# Shaping a helical minibinder against a Fis family regulator

The starting design is a 79-residue minibinder with four helices, set against a largely helical Fis family transcriptional regulator from Mycobacteroides abscessus.

Target sequence: MESGIRNIVLRVVHEVGSVIAVDEISTEAIRAAVTADSGAFGVALEAASLEAAIDVWITQLSNRSFSPAQRARLILTVQRGTSPFTQEIRLLHAALLRASGFDANDAAVAAHDSGASFTDIGAVLGISRQAAGFRINKLKARYG

Starting design: MSFKKIKKFIEKMDPDEEFDLRMLILAKMIAKLPIDHIEKVLKLFESLKEEFPDKKDEVDELFKALLKAKMKKKKKKKK

Folding the sequences together gives this model.
Amino acid sequence: MESGIRNIVLRVVHEVGSVIAVDEISTEAIRAAVTADSGAFGVALEAASLEAAIDVWITQLSNRSFSPAQRARLILTVQRGTSPFTQEIRLLHAALLRASGFDANDAAVAAHDSGASFTDIGAVLGISRQAAGFRINKLKARYG
Amino acid sequence: MSFKKIKKFIEKMDPDEEFDLRMLILAKMIAKLPIDHIEKVLKLFESLKEEFPDKKDEVDELFKALLKAKMKKKKKKKK
Repeated sequence: MESGIRNIVLRVVHEVGSVIAVDEISTEAIRAAVTADSGAFGVALEAASLEAAIDVWITQLSNRSFSPAQRARLILTVQRGTSPFTQEIRLLHAALLRASGFDANDAAVAAHDSGASFTDIGAVLGISRQAAGFRINKLKARYG
Repeated sequence: MSFKKIKKFIEKMDPDEEFDLRMLILAKMIAKLPIDHIEKVLKLFESLKEEFPDKKDEVDELFKALLKAKMKKKKKKKK
């Protein structure tokens, strides 16, 4: 398969089209609507990037076939931290967020909570093991 | 676990695959956002075009298709 990621993109575009019929769209109307809620962006980014990481993992790394039901279960169990693949997927998630120019800190914390080493997290974030440890421990102290 | 595989995947990612990954995330975000929240995603599409100028037309075409698909259509088309 030339690009597994490209095929996932095309499938997502098709799925969006099949759920929604659309008319002409005004840029001004879109701009005005977006200023109403800044919190929805962060929620959407987390959900979308995690699903992207799972789809990339399934197609490029897992060497497994997942039915739609199995994919849905995988997403749910990774979100809850109960999948045997959680550590691997959360590490990939952090890597893909960083590669895409997004903040990867929460995904890195989730990876560490699932057993990823600071060495691996540092490699994914492009920082030293010691810097990864400091960052993760600081973030976790804020939570508790 | 399989960090070696993840590291190899990230190291092997060429610019076309990086572009596809960024498009994937943005497409999924549009699928999840209400239509009235898409403006912030617009800024990410603009940044993507600046970073990958040879793909500008592809980005514009895909964004228009996603946004068009996202808009709910409750009324019949007008002539």

Binder helix 1 lies against target Leu61, Glu88 and Leu92. Helix 2 runs along a nonpolar surface that includes target Val9, Val12 and Ala52, with salt bridges to Arg6, Glu51 and Asp55. Helix 3 meets target Phe41, and helix 4 covers Val13 and Val16.

All structures and binding effects here come from prediction, not from laboratory measurement. Each mutant is compared with the parent sequence, meaning the best design so far. Replacements are always in the binder.

## Helices 2 and 4 and their neighbors

Problem: Binder Ala65, in helix 4, has no steady contact with the target. What does A65I do?

Solution: The mutant ranks better and becomes the parent sequence. Ile65 reaches target Val13, so the larger nonpolar side chain probably fills space that alanine leaves empty.

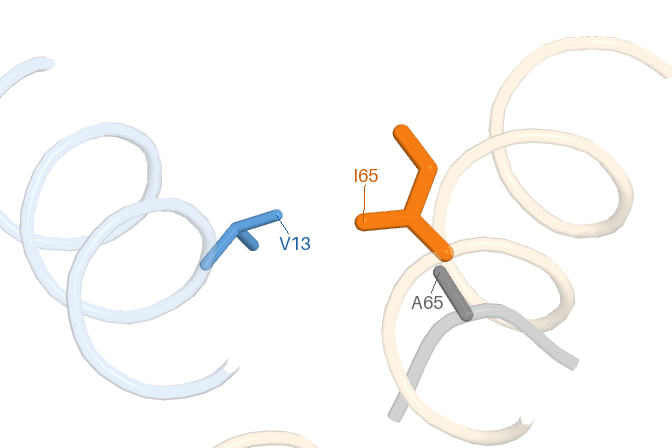
A65I beside target Val13, with the old side chain gray, the new one orange and target residues blue. Dashes in these pictures mark polar contacts in a single prediction; the text goes by what most predictions agree on, which may be fewer bonds.

Problem: Binder Ile10 touches target Ala95, Leu24 sits against Ile8, Val9 and Ala52, and Leu26 has no regular partner. How do I10L, L24I and L26F fare together?

Solution: They rank far worse. The binder shifts, with Leu10 still on target Ala95, Phe26 reaching Phe102, and Ile24 keeping only Ala52. Branching near the backbone may fit poorly at position 24, though no replacement is tested alone.

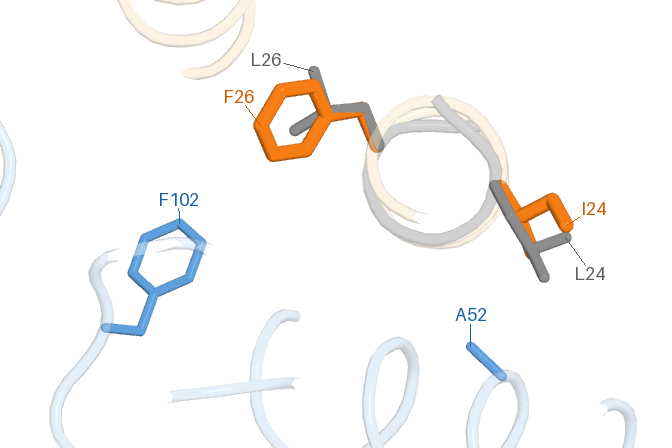
L24I and L26F with target Ala52 and Phe102, the old binder laid onto the new pose.

Problem: Beside Leu24, binder Lys28 lies over target Val12, Ala48 and Ala52 and pairs with Glu51 and Asp55, while binder Val41 touches Phe41. What follows from L24F, K28F and V41T?

Solution: This mutant ranks far worse, and the prediction cannot place it reliably. With no contacts to read, crowding by the new rings and loss of the salt bridges are only guesses.

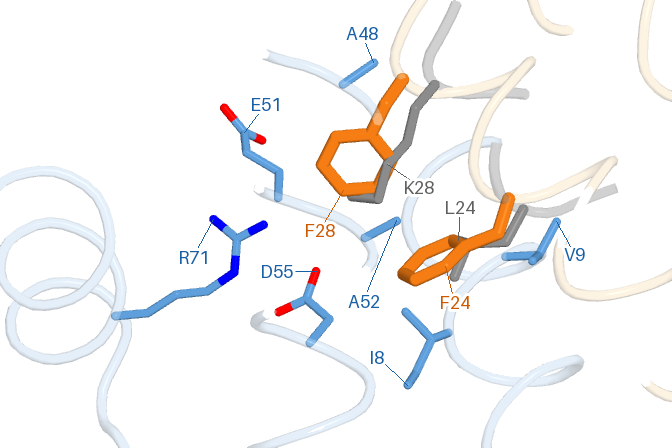
K28F and L24F with target Ile8, Val9, Ala48, Glu51, Ala52, Asp55 and Arg71.

Problem: Binder Met23 grazes target Val9, loop residue Leu33 touches Ala40 and Ala44, and Ala69 rests on Gly17. How does the polar set M23E, L33Q and A69E compare?

Solution: It ranks far worse, although Glu23 forms a salt bridge with target Arg6. Gln33 keeps only target Ala44, and Glu69 lies against Val16. Placing charges beside nonpolar surface may cost more than the bridge returns.

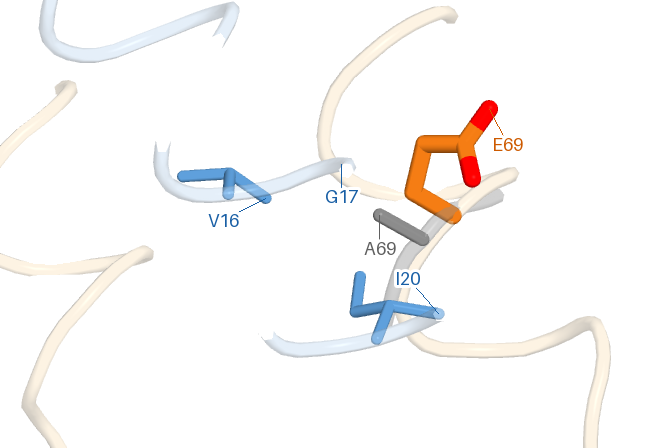
A69E near target Val16, Gly17 and Ile20.

## Helix 1 and the patch around target Ser100

Problem: Binder Phe9 nestles against target Val56, Gln60 and Leu61. What happens with F9Y?

Solution: The ranking is about the same, and the parent sequence stays. Tyr9 touches the same residues, suggesting that the ring does the work and the hydroxyl is simply tolerated.

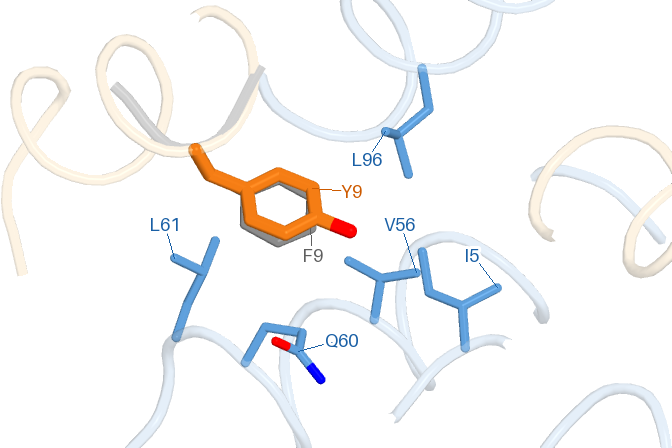
F9Y among target Ile5, Val56, Gln60, Leu61 and Leu96.

Problem: Binder Arg22, in helix 2, leans on target Ser100. What is the effect of R22F?

Solution: On its own, this replacement ranks far worse. Phe22 meets target Phe102 and the binder shifts, parting binder Met29 from target Ala48 and binder Val41 from target Phe41. The ring seems to gain its contact at the expense of the wider fit.

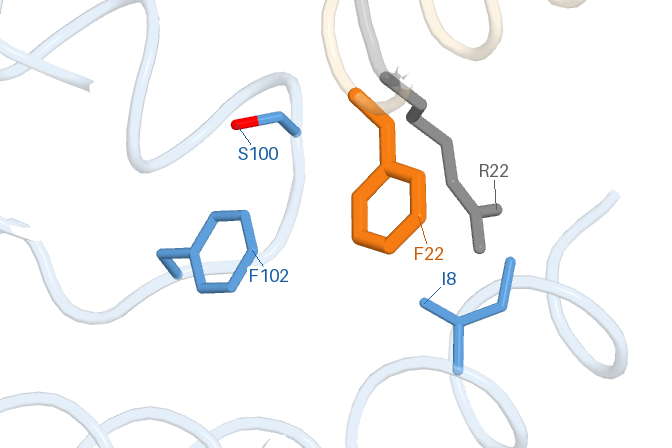
R22F with target Ile8, Ser100 and Phe102, the old binder laid onto the new pose.

Problem: Arg22 again touches target Ser100, binder Glu58 pairs with Arg6, and Ala69 rests on Gly17. Where do R22H, E58Q and A69E rank?

Solution: They rank worse. His22 hydrogen-bonds to the backbone of target Ser100, but Gln58 only brushes Arg6 and Glu69 has no stable partner. The lost salt bridge is one plausible cause among the replacements.

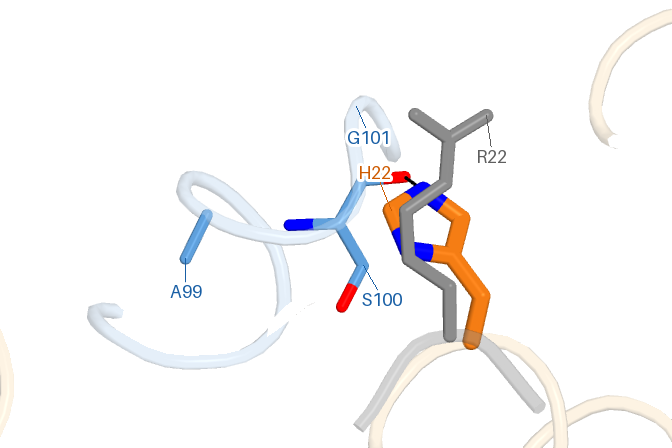
R22H beside target Ala99, Ser100 and Gly101.

Problem: Binder Phe3 touches target Asp120 and Ala123, Phe19 grazes Arg6, and Lys73 makes no steady contact. What comes of F3R, F19W and K73M?

Solution: The result ranks worse. Arg3 forms a salt bridge with target Asp120, while Trp19 and Met73 find no lasting partners. The binder shifts and helix 2 loses some packing, which may outweigh the new bridge.

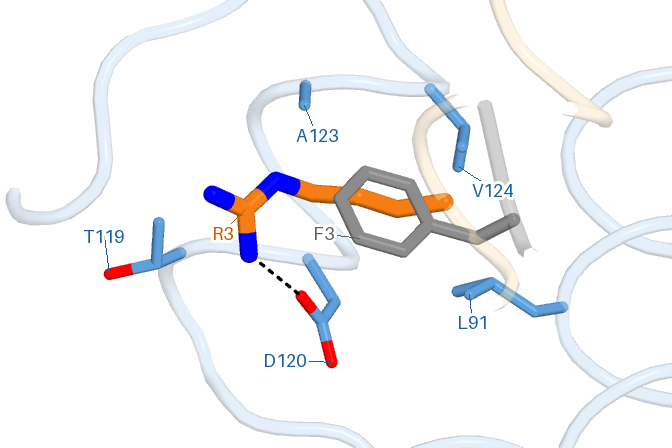
F3R with target Leu91, Thr119, Asp120, Ala123 and Val124.

Problem: Binder Phe9 still lies against target Val56, Gln60 and Leu61. What does F9A do?

Solution: The mutant ranks far worse. Ala9 keeps none of those contacts. Since tyrosine is tolerated, the site appears to need a side chain large enough to fill it.

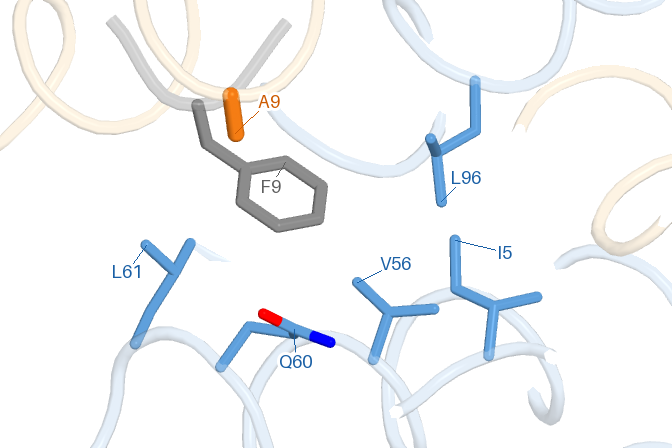
F9A among target Ile5, Val56, Gln60, Leu61 and Leu96.

## The central loop and the surface around target Asp55

Problem: Binder Leu33 touches target Ala40 and Ala44, Asp36 has no steady partner, and Leu44 meets Phe41 and Phe102. How do L33T, D36E and L44E fare?

Solution: Together they rank better and form the new parent sequence. Thr33 only brushes target Glu24 and Ala44, Glu36 stays unpaired, and Glu44 keeps Phe41. Elsewhere, binder Phe9 reaches target Ile5 and binder Ala31 reaches Val22. The contacts at the replaced positions do not explain the gain.

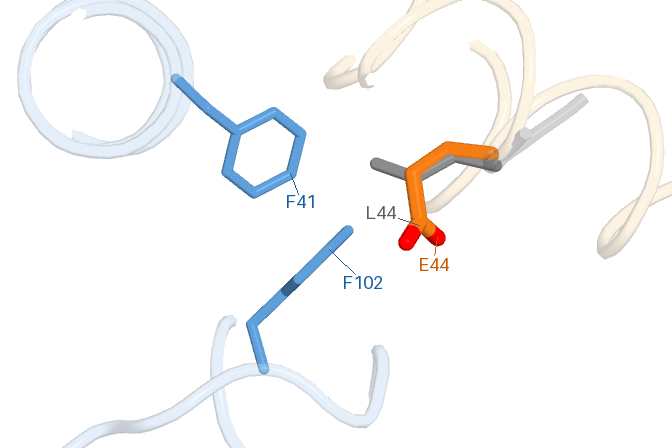
L44E beside target Phe41 and Phe102.

Problem: Binder Phe3 touches target Asp120, Ala123 and Val124. Binder Lys28 pairs with Glu51 and Asp55 but sits near the like-charged Arg71, and Leu67 lacks a steady contact. What about F3G, K28Y and L67I?

Solution: This set ranks better and is carried forward. Tyr28 keeps the packing on target Val12, Ala48, Glu51 and Ala52, and hydrogen-bonds to Asp55 and Arg71. The Gly3 backbone bonds to target Asp120, binder Lys5 pairs with Glu88, and Ile67 remains without a partner. Tyrosine plausibly suits this mixed surface without repelling Arg71, but the credit is shared.

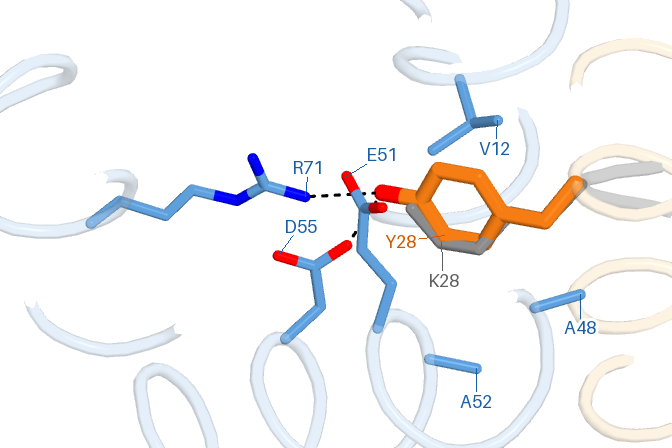
K28Y with target Val12, Ala48, Glu51, Ala52, Asp55 and Arg71.

Problem: Binder Glu17 touches target Ser3, Tyr28 bonds to Asp55 and Arg71, and Pro34 rests on Ile25 and Ile30. What follows from E17Q, Y28K and P34N?

Solution: The mutant ranks worse. Gln17 keeps its contact, and Lys28 regains its salt bridges along with the nearby positive charge of target Arg71. Asn34 loses the proline's packing, and the backbone bond between binder Lys32 and target Ile25 disappears. Either charge repulsion or a looser loop could be responsible.

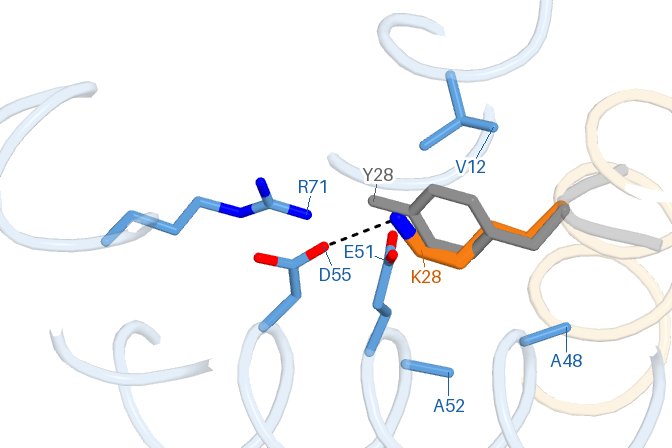
Y28K with target Val12, Ala48, Glu51, Ala52, Asp55 and Arg71.

## Contacts along the flanking helices

Problem: Binder Lys5 touches target Leu61 and pairs with Glu88, Val41 touches Phe41, and Lys70 pairs with Glu24. How do K5I, V41Q and K70R compare?

Solution: They rank far worse. Ile5 loses its partners, Gln41 scarcely reaches target Phe41, and Arg70 lies against Val16 instead of pairing with Glu24. Lost salt bridges and thinner packing probably add up.

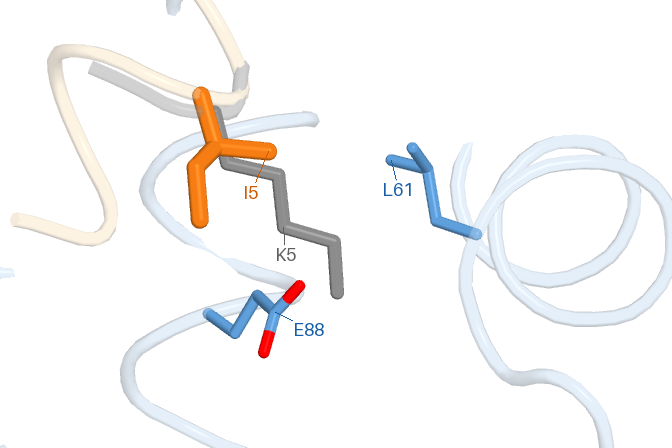
K5I near target Leu61 and Glu88.

Problem: Binder Ile10 touches target Ala95. What changes with I10M?

Solution: The ranking hardly moves, so Ile10 stays. Met10 also reaches target Leu96, while binder Ile6 loses Glu88. The extra reach seems to bring no net benefit.

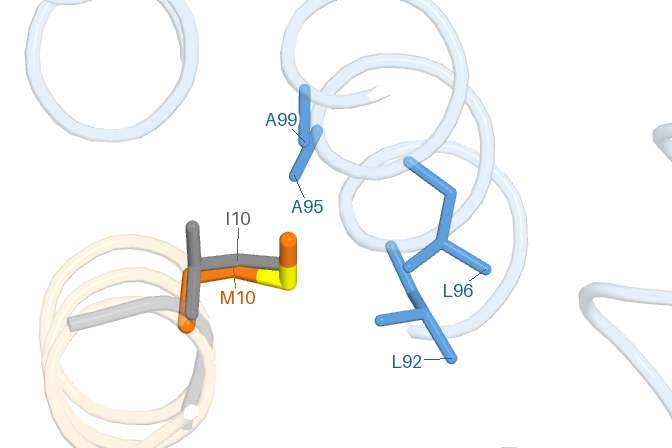
I10M among target Leu92, Ala95, Leu96 and Ala99.

Problem: Binder Lys5 meets target Leu61 and Glu88, Leu21 touches Leu96, and Leu66 covers Val13 and Val16. Where do K5E, L21V and L66A rank?

Solution: They rank worse. The binder shifts, and although Val21 touches target Ile5 and Leu96, Glu5 and Ala66 lose their contacts. Glutamate cannot form the salt bridge with target Glu88, and alanine is probably too short to cover the valines.

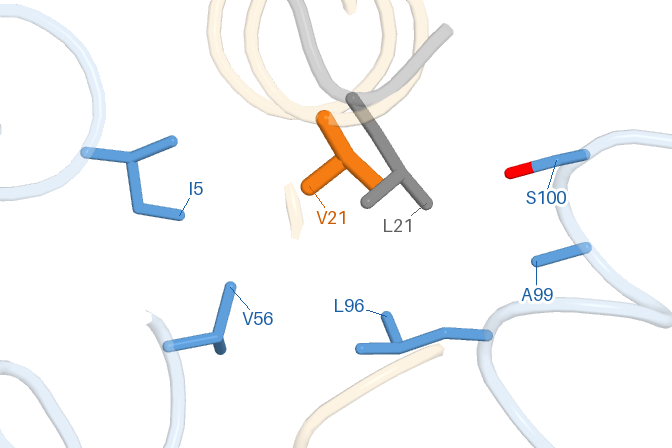
L21V with target Ile5, Val56, Leu96, Ala99 and Ser100.

Problem: Binder Lys7 touches target Ala123, Tyr28 bonds to Asp55 and Arg71, and Lys32 pairs with Glu51 and bonds to the Ile25 backbone. What do K7W, Y28Q and K32N do?

Solution: This combination ranks far worse. In a shifted pose, Trp7 spreads over target Ala95, Arg98, Ala99 and Val124. Gln28 keeps only Val12 and Ala48, and Asn32 touches Ala44 and Ala47 without the lysine's bonds. New packing at the edge apparently cannot offset losses at the center.

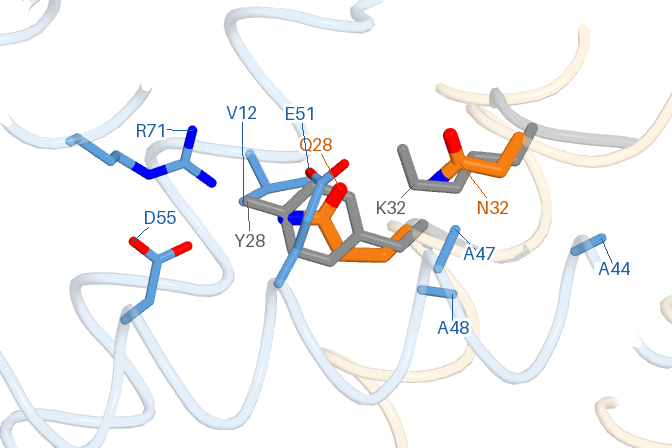
Y28Q and K32N with target Val12, Ala44, Ala47, Ala48, Glu51, Asp55 and Arg71.

Problem: Binder Met23 touches target Val9, Glu58 pairs with Arg6, and Leu66 covers Val13 and Val16. How do the shorter side chains of M23V, E58D and L66V fare?

Solution: The mutant ranks far worse. Val23 still touches target Val9, but Asp58 and Val66 lose their partners. Their chemistry is preserved, so insufficient reach is the likely problem.

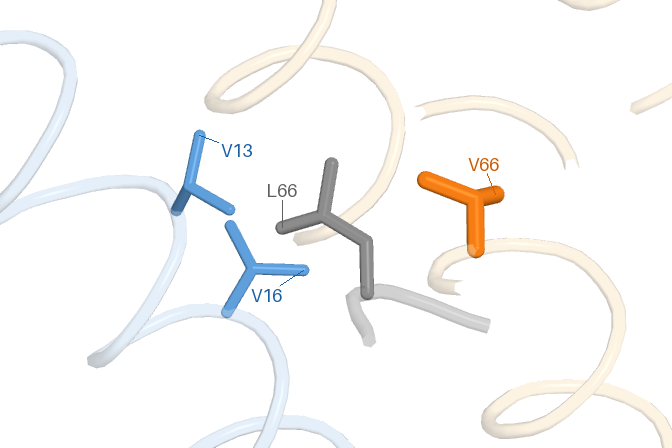
L66V beside target Val13 and Val16.

## What this target wants from a binder

The best design carries A65I, L33T, D36E, L44E, F3G, K28Y and L67I. It ranks far better than the start, and its interface is predicted with confidence.

Best design: MSGKKIKKFIEKMDPDEEFDLRMLILAYMIAKTPIEHIEKVLKEFESLKEEFPDKKDEVDELFKILIKAKMKKKKKKKK

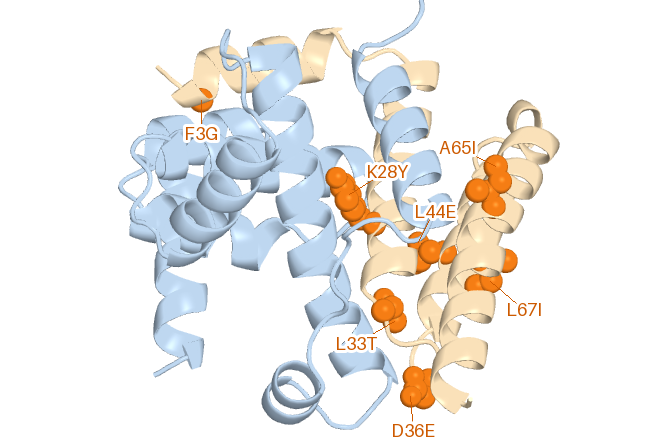
The whole final complex, with the target pale blue, the binder pale orange and side chains that differ from the start as orange spheres.

The predictions favor nonpolar side chains with enough reach. The clearest evidence, from single replacements, supports an aromatic ring at binder position 9 against target Val56, Gln60 and Leu61, and isoleucine over alanine at position 65 against Val13. Combined replacements also point to binder Leu24 against target Ile8, Val9 and Ala52, and Leu66 over Val13 and Val16. Position 10 accepts isoleucine or methionine.

Among polar contacts, the predictions favor binder Tyr28, which can both pack and hydrogen-bond beside target Asp55 and Arg71. They also favor keeping binder Lys5, Lys32, Glu58 and Lys70 paired with target Glu88, Glu51, Arg6 and Glu24, respectively, and Pro34 against Ile25 and Ile30. These preferences are less certain because each is tested alongside other changes.

The predictions disfavor phenylalanine in place of binder Arg22 and alanine at position 9. More tentatively, they disfavor shortening positions 58 and 66, glutamate at 69 and polar side chains at 41. A new contact deserves caution when it moves the binder off the packing it already has.